User: How does a binder grip a surface crowded with glutamates, where charged groups favor water and only a few nonpolar side chains are available to bury? That is the problem at this site on an AsnC/Lrp ligand-binding domain protein from Candidatus Thorarchaeota.

The target: MALTAFILVKVEGMTNREVLEQIIALEETEEAYIIFGAFDIIVKALFKSNEDMSAYVVEKLRGIDGVGETQTNVCATCD

The starting nanobody: QVQLVESGGGLVQAGGSLRLSCAASGFTSSDFVSAWFRRAPGKEREFVAAIFWIGGGAYYTDSVKGRFTISRDHAKNTVSLQMNSLRPEDTAVYYCARLERGLPIRRSYYYDYWGQGTRVTVSA

Backbone model:
């Protein structure tokens, strides 16, 4: 079973490009883009389980220098 | 014109080492990622390692961390994979690939350019 989530990322203290480069290197990251608005990066990521999604967000993504606030939106209908 | 050519594959005993090399020609951009993928018989192509050409860093799949080292040589326009402590499960055709910077580096479908592959066989 696969889970898809869209995670909004606020960047603090680093450039958006520096943070993006670390995000696109993570195994679970399917797509990532710098965006305008309240958040600086949107990430599409795929997971095998809720446990893997939680670990990605809490340990990997928030463990990146320059990642501040994150907002996880689990996809309701995704392919 | 654009070309990636792998070399260095062969037969080696478990515990041995091999060094793969990928020579690139015809590329004009310096803002890219070089990667190695491998395909074992009957399996899908899997990510092994990647390195940013300028800045960035090097990244590895978990099963090769500490055993494989990806490196780049700007003067020779080559990317290499030093494979130490080889295991039978490392047996595969190894492919060099190149991706424009800014896309997820572990997903093979984003890579635009691929070499022909070099075979690595690790005997027990």
């Amino acid at each position: 079973m696969a889970l898809t989530a869209f995670i909004l990322v606020k960047v603090e203290g680093m450039t958006n490009r520096e943070v993006l480069e670390q995000i696109i290197a993570l195994e679970e990251t399917e797509e990532a883009y710098i965006i305008f608005g309240a958040f600086d990066i949107i990430v599409k990521a795929l997971f095998k389980s809720n446990e893997d999604m939680s670990a990605y967000v809490v340990e990997k993504l928030r463990g990146i220098d320059g990642v501040g606030e994150t907002q996880t939106n689990v996809c309701a209908t995704c392919d | 014109q654009v070309q990636l050519v792998e070399s260095g594959g062969g037969l080696v005993q478990a515990g041995g080492s091999l060094r793969l090399s990928c020579a690139a020609s015809g590329f004009t951009s310096s803002d890219f990622v070089s990667a190695w993928f491998r395909r074992a018989p009957g399996k899908e192509r899997e990510f092994v390692a990647a390195i940013f050409w300028i800045g960035g860093g090097a990244y590895y799949t978990d099963s090769v961390k500490g055993r494989f080292t990806i490196s780049r040589d700007h003067a020779k326009n080559t990317v290499s994979l030093q494979m130490n402590s080889l295991r039978p499960e490392d047996t595969a055709v190894y492919y060099c690939a190149r991706l424009e910077r800014g896309l997820p580096i572990r997903r093979s479908y984003y890579y635009d350019y691929w070499g022909q592959g070099t075979r690595v066989t690790v005997s027990a």

Reply: It has to offer polar partners for the water it displaces and fit the nonpolar surface that is there. All structures and binding effects here are computed estimates, untested by experiment. Numbering runs sequentially along each chain, without an antibody scheme.

User: In the binder, Asp31 of CDR1 forms a salt bridge with target Arg17, and Tyr59 of CDR2 rests on target Ala25. Does Asp31Asn/Tyr59Asn hurt binding?

Reply: Yes, it is predicted to hurt, so the start remains the working design. The variant has no reliable modeled placement. It gives up both a charge and an aromatic ring, and either loss could matter.

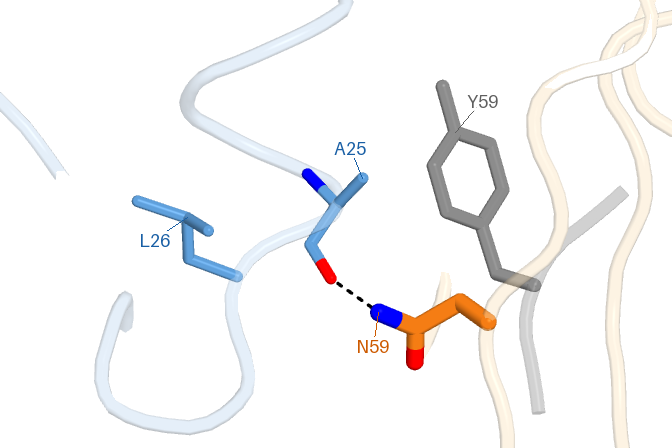
Tyr59Asn is shown near target Ala25 and Leu26, with the old side chain gray, the new one orange and target residues blue. These views use one predicted model apiece and draw its polar contacts as dashes; the discussion ignores those that don't recur across predictions.

User: Binder Gly102, in CDR3, only grazes target Ile24 and Ala32. Is the Gly102Phe variant predicted to bind more strongly?

Reply: Yes, it is predicted to bind far more strongly and becomes the working design. The ring lies against target Arg17, Glu21 and Ile24, and binder Phe52 and Ile105 also close onto Ile24. Burying this patch probably outweighs the lost salt bridge from binder Arg101 to target Glu21 and reduced packing on target Glu30.

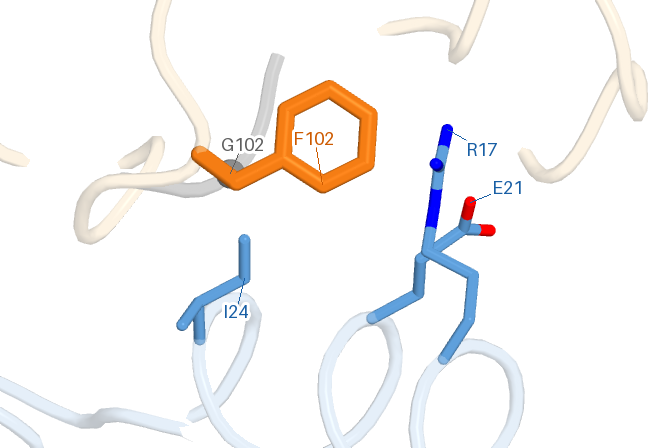
Gly102Phe is shown with target Arg17, Glu21 and Ile24.

User: Binder Arg106, in CDR3, hydrogen-bonds to the backbone of target Ala25 and leans on target Glu27. Weaker or stronger: the binder with Arg106Lys?

Reply: Much weaker, by prediction, so arginine stays. No dependable pose emerges, but since lysine keeps the positive charge, arginine's reach or its guanidinium group likely matters.

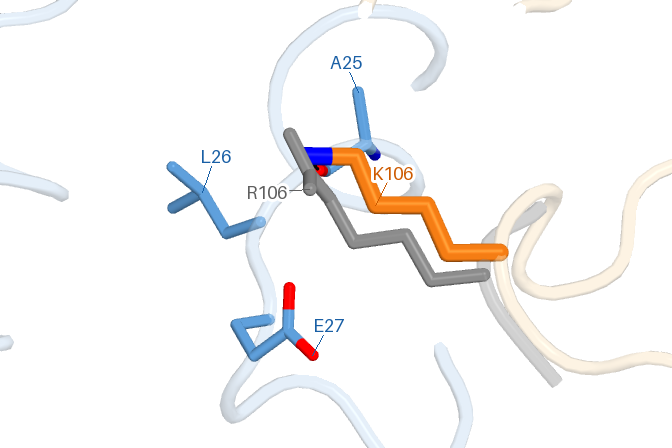
Arg106Lys is shown with target Ala25, Leu26 and Glu27.

User: Binder Tyr59 touches target Ala25, while Phe102 covers target Arg17, Glu21 and Ile24. Should I expect Tyr59Arg/Phe102Met to leave binding intact, or change it?

Reply: Expect a large change for the worse, so neither is kept. Arg59 still touches Ala25 and hydrogen-bonds to target Gln22, while Met102 retains the ring's partners and adds target Leu20. These contacts do not explain the loss, and neither replacement can be blamed alone.

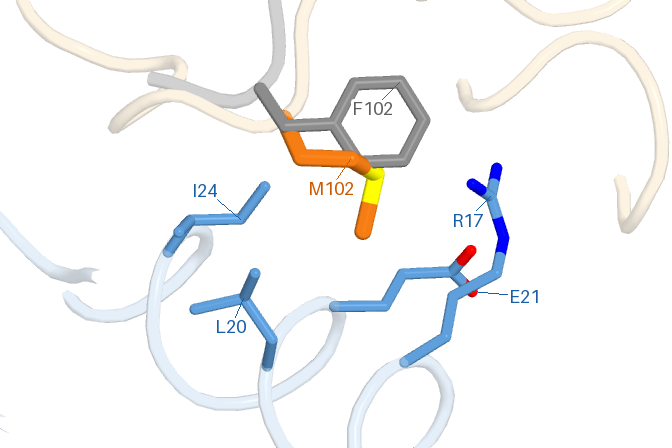
Phe102Met is shown with target Arg17, Leu20, Glu21 and Ile24.

User: With binder Phe102 still against target Arg17, Glu21 and Ile24, can the Phe102Leu variant out-bind the working design?

Reply: Yes, the prediction is that it can, and Leu102 is carried forward. It keeps target Arg17 and Ile24 and trades Glu21 for Leu20. A compact aliphatic side chain may fit this face of the helix better than a flat ring.

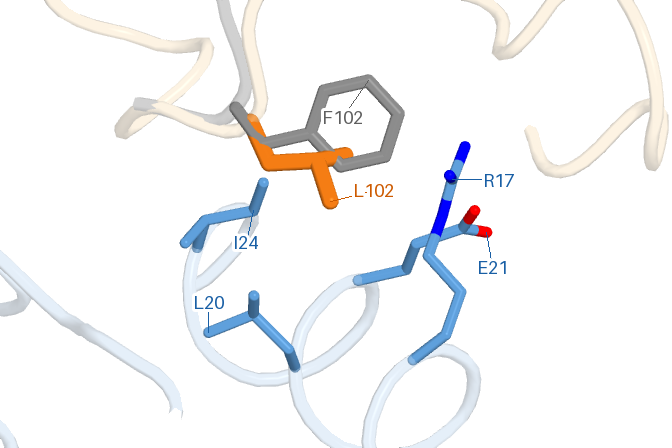
Phe102Leu is shown with target Arg17, Leu20, Glu21 and Ile24.

User: Binder Arg106 now makes a salt bridge with target Glu27, alongside its earlier contacts. Does Arg106Tyr hurt binding?

Reply: Yes, predicted binding suffers badly, and arginine is retained. Tyrosine keeps the hydrogen bond to the target's Ala25 backbone and lies along Ala25, Leu26 and Glu27. That extra packing apparently cannot replace a charged group beside the glutamate.

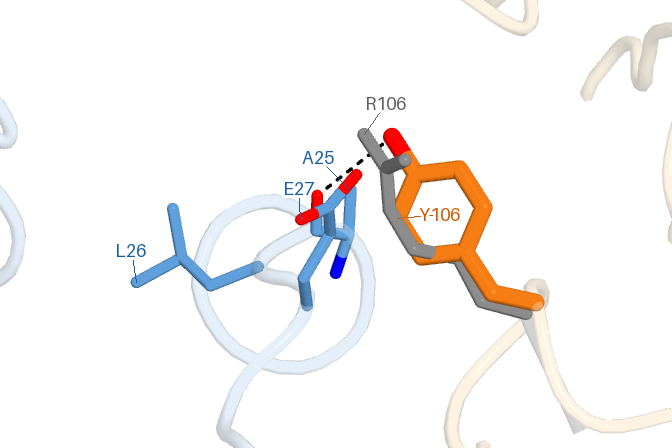
Arg106Tyr is shown with target Ala25, Leu26 and Glu27.

User: Binder Arg106 holds target Ala25 and Glu27, and Tyr110, also in CDR3, hydrogen-bonds to the backbone of target Glu30. Is the Arg106Gly/Tyr110Arg variant predicted to bind more strongly?

Reply: No, it is predicted to bind far more weakly and is dropped. Arg110 keeps the backbone bond and adds a salt bridge to Glu30, but Gly106 makes no lasting contact, and binder Pro104 leaves target Glu31. Losing Arg106 is a plausible cause, though this pair does not isolate it.

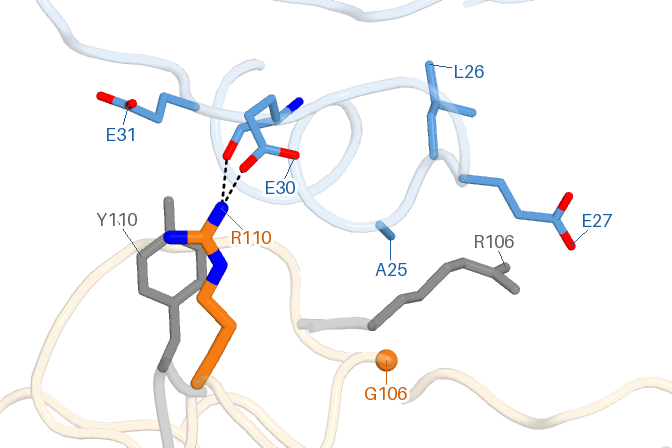
Arg106Gly/Tyr110Arg is shown with target Ala25, Leu26, Glu27, Glu30 and Glu31.

User: Binder Phe52, in CDR2, sits against target Glu21 and Ile24. Weaker or stronger: the binder with Phe52His?

Reply: Weaker in the model, so phenylalanine stays. Histidine touches only Glu21, and binder Ile105 also loses its packing on Ile24. Although binder Leu102 and Arg107 gain contact with target Glu21 and Glu30, respectively, the smaller, more polar ring seems to loosen the nonpolar cluster.

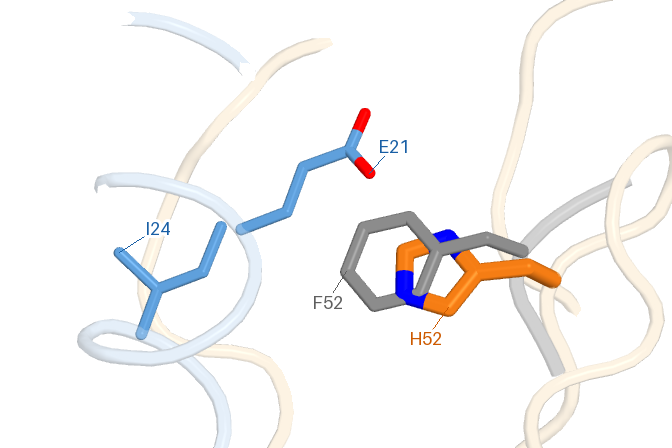
Phe52His is shown with target Glu21 and Ile24.

User: Binder Pro104, in CDR3, nestles among target Ile24, Thr29, Glu30 and Glu31. Should I expect Pro104Ser to leave binding intact, or change it?

Reply: Expect it to stay about intact, and the working design keeps proline. Serine hydrogen-bonds to the Thr29 backbone, touches Glu30 and pairs with it backbone to backbone. Binder Leu103 gains contact with target Glu31, and binder Tyr110 engages Glu30 further. These gains may simply offset proline's lost packing.

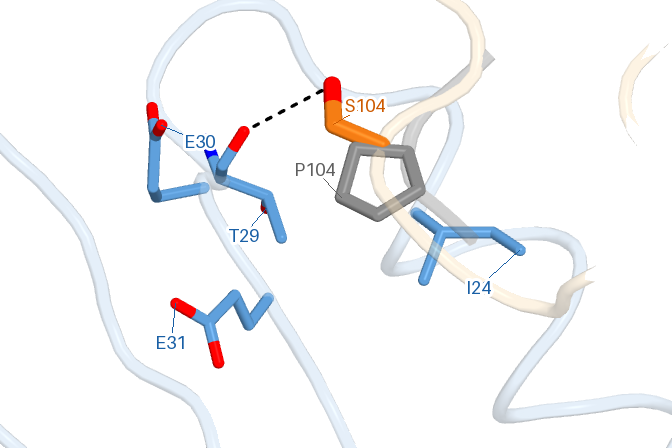
Pro104Ser is shown with target Ile24, Thr29, Glu30 and Glu31.

User: Binder Asp31 still pairs with target Arg17. Can the Asp31Gly variant out-bind the working design?

Reply: No, it is predicted to fall short, so aspartate remains. Glycine has no stable contact with the target, which suggests that the salt bridge contributes, although added loop flexibility could also cost something.

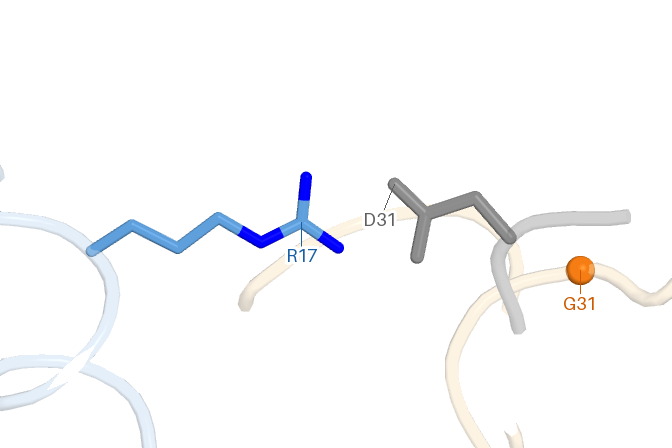
Asp31Gly is shown with target Arg17.

User: Binder Leu103, in CDR3, just brushes target Ile24. Does Leu103Tyr hurt binding?

Reply: No, predicted binding is essentially unchanged, and leucine stays. Tyrosine makes the same glancing contact, so its larger ring probably finds little to bury.

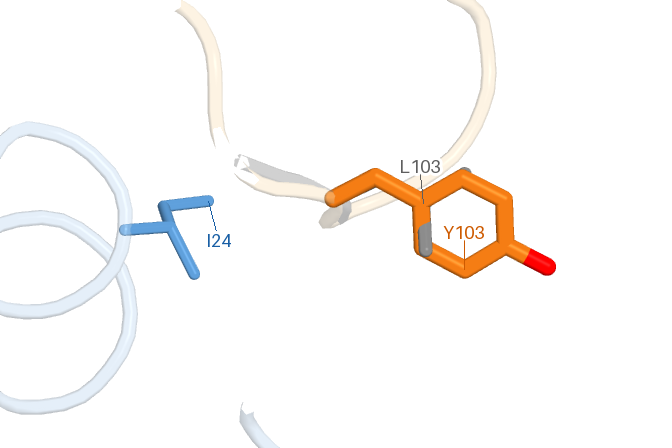
Leu103Tyr is shown with target Ile24.

User: Binder Ser34, in CDR1, has no consistent target contact, while Pro104 meets target Ile24 and Thr29 through Glu31. Is the Ser34Met/Pro104Ser variant predicted to bind more strongly?

Reply: No, it appears comparable and is not adopted. Met34 also finds no steady partner, and Ser104 bonds to the Thr29 backbone. Binder Leu103 gains packing on target Glu31 and Tyr33 and a backbone hydrogen bond with Ala32, but binder Leu102 loses target Arg17 and Leu20. Gains on the strand may cancel losses on the helix.

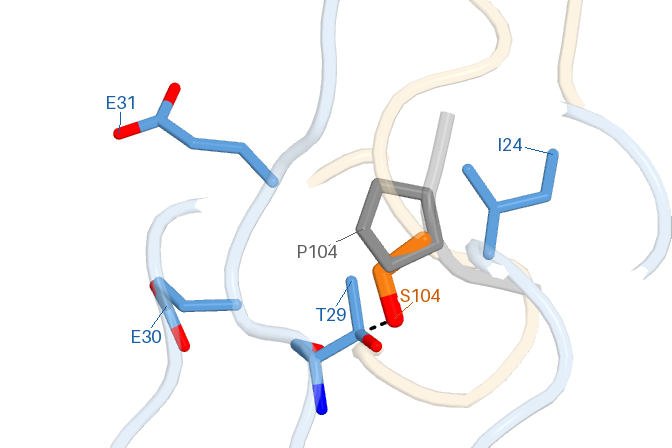
Pro104Ser is shown with target Ile24, Thr29, Glu30 and Glu31.

User: Binder Ile105, in CDR3, shares a backbone hydrogen bond with target Ile24 and presses on Ile24 and Ala25. Weaker or stronger: the binder with Ile105Glu?

Reply: Far weaker, as computed, so it is set aside. Its contacts are unknown because the pose is uncertain. A carboxylate would presumably be costly to bury against nonpolar residues, especially on an already acidic surface.

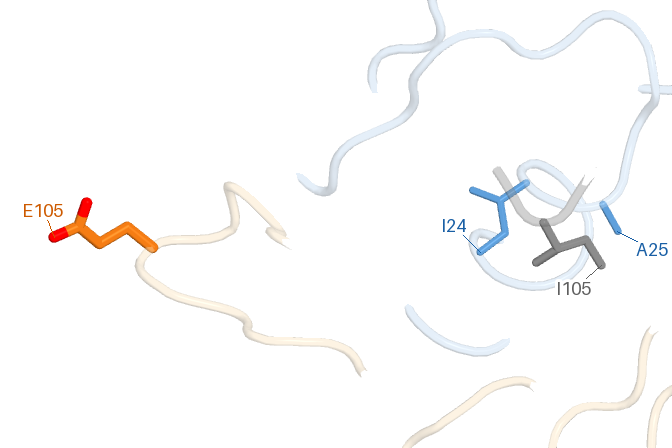
Ile105Glu is shown with target Ile24 and Ala25, with the variant laid onto the earlier design's pose.

User: Binder Leu102 contacts target Arg17, Leu20 and Ile24. Should I expect Leu102Ile to leave binding intact, or change it?

Reply: Expect a change for the worse, so leucine is kept. Isoleucine reaches Arg17 and Leu20 but misses Ile24. The two are isomers, so branching closer to the backbone likely puts the same bulk in a less useful place.

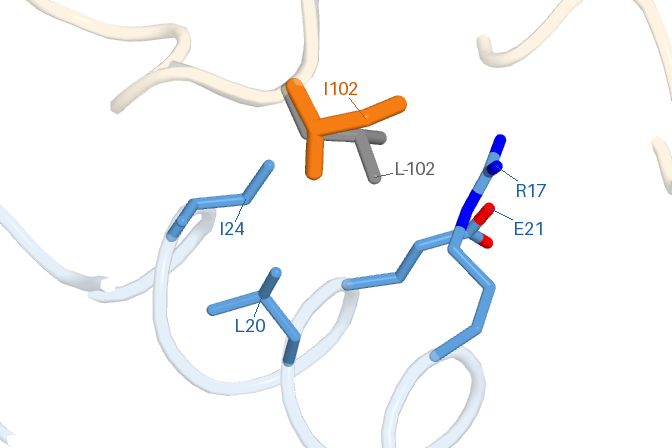
Leu102Ile is shown with target Arg17, Leu20, Glu21 and Ile24.

User: Binder Pro104 remains against target Ile24, Thr29, Glu30 and Glu31. Can the Pro104Leu variant out-bind the working design?

Reply: No, it falls far short in the prediction and is discarded. The model cannot place it with confidence. Since serine is tolerated here, leucine's bulk is a likelier cause than the loss of proline's rigidity.

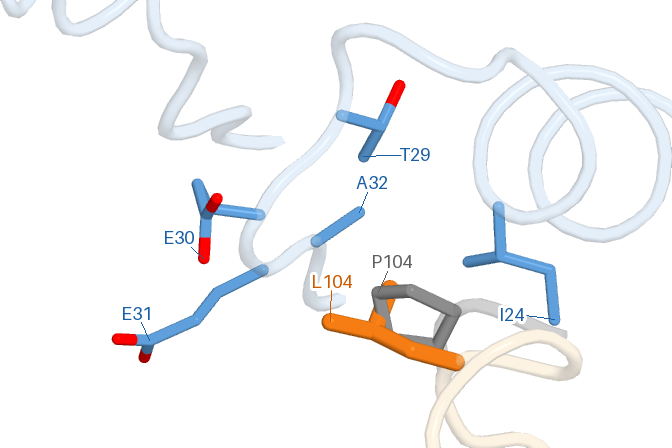
Pro104Leu is shown with target Ile24 and Thr29 through Ala32.

User: In the Leu102 design, binder Arg106 has both its bond to the target's Ala25 backbone and its salt bridge to Glu27. Does Arg106Lys hurt binding here?

Reply: Yes, it again hurts predicted binding greatly, and arginine stays. Lysine only skims those two residues, supporting the inference that charge alone is insufficient without arginine's length and hydrogen-bonding geometry.

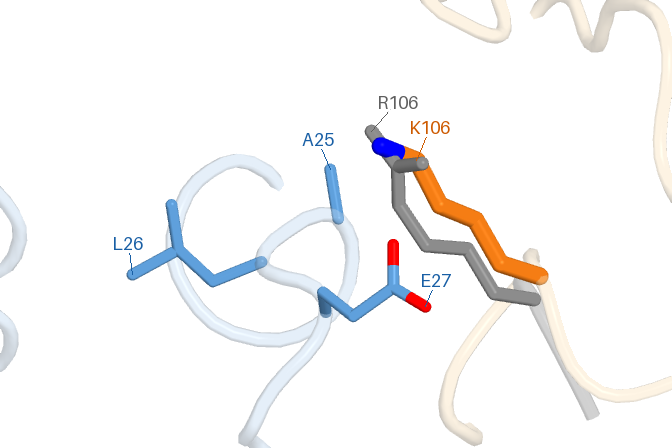
Arg106Lys is shown with target Ala25, Leu26 and Glu27.

User: Binder Gly55, in CDR2, makes no sustained target contact, and Pro104 rests on target Ile24 and Thr29 through Glu31. Is the Gly55Ser/Pro104Ser variant predicted to bind more strongly?

Reply: Yes, it appears stronger in the model, and both replacements join the working design. Ser55 hydrogen-bonds to target Glu21, while Ser104 bonds to the Thr29 and Glu30 backbones and touches Glu30. Binder Leu103 settles on target Glu31 and Tyr33, and binder Tyr110 gains a hydrogen bond to Glu30. Pro104Ser alone is about neutral, so the gain probably comes from Ser55 or from the two acting together.

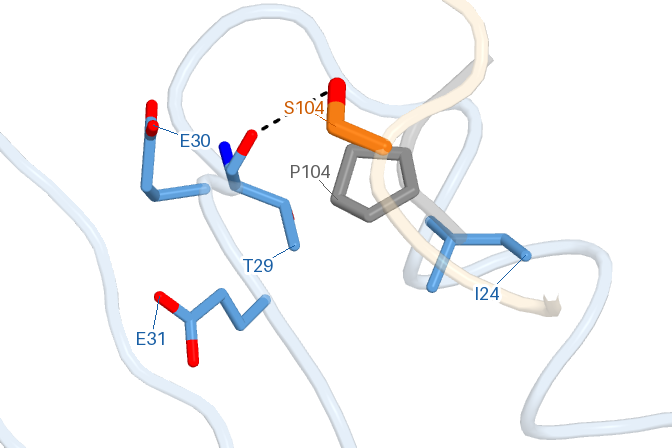
Pro104Ser is shown with target Ile24, Thr29, Glu30 and Glu31.

User: Binder Phe52 covers target Glu21 and Ile24, and Tyr59 covers target Ala25. Weaker or stronger: the binder with Phe52Asp/Tyr59Phe?

Reply: Much weaker by prediction, so neither is kept. There is no trustworthy pose to inspect. Aspartate could uncover Ile24 and repel Glu21, but the effect of removing tyrosine's hydroxyl cannot be separated out.

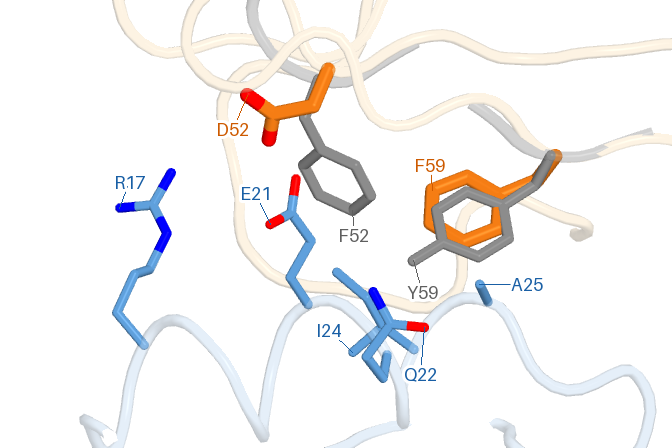
Phe52Asp/Tyr59Phe is shown with target Arg17, Glu21, Gln22, Ile24 and Ala25.

User: Which design comes out best overall?

Reply: The one carrying Gly55Ser/Gly102Leu/Pro104Ser, which has a confidently modeled interface and is predicted to bind far better than the start.

Its sequence: QVQLVESGGGLVQAGGSLRLSCAASGFTSSDFVSAWFRRAPGKEREFVAAIFWISGGAYYTDSVKGRFTISRDHAKNTVSLQMNSLRPEDTAVYYCARLERLLSIRRSYYYDYWGQGTRVTVSA

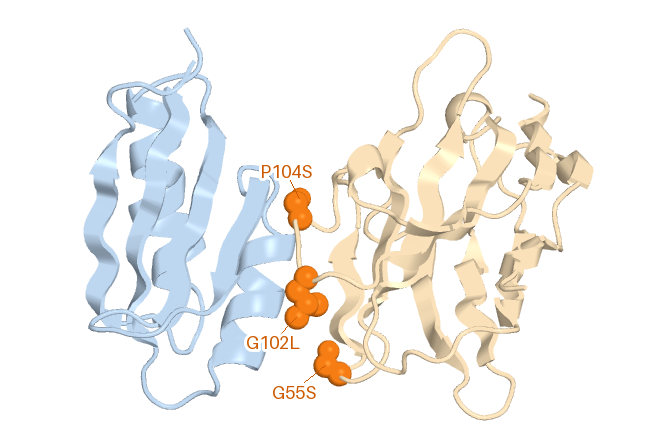
The whole final complex shows the target in pale blue and the binder in pale orange, with side chains that differ from the start as orange spheres.

User: What does this target want from a binder?

Reply: The predictions favor a nonpolar cluster around target Ile24, built from binder Phe52, Leu102 and Ile105. At position 102, leucine does better than phenylalanine or isoleucine, and far better than glycine.

Around that cluster they favor specific polar partners: binder Asp31 for target Arg17, binder Arg106 for target Ala25 and Glu27, and probably binder Ser55 for target Glu21. Binder position 104 suits a small residue, serine or proline. Binder Arg107, Tyr109 and Tyr110 surround target Glu30, and binder Tyr59 covers Ala25, though no variant isolates their contributions.

They argue against polar or acidic side chains in the cluster, bulk at 104, and replacing Arg106, even with lysine.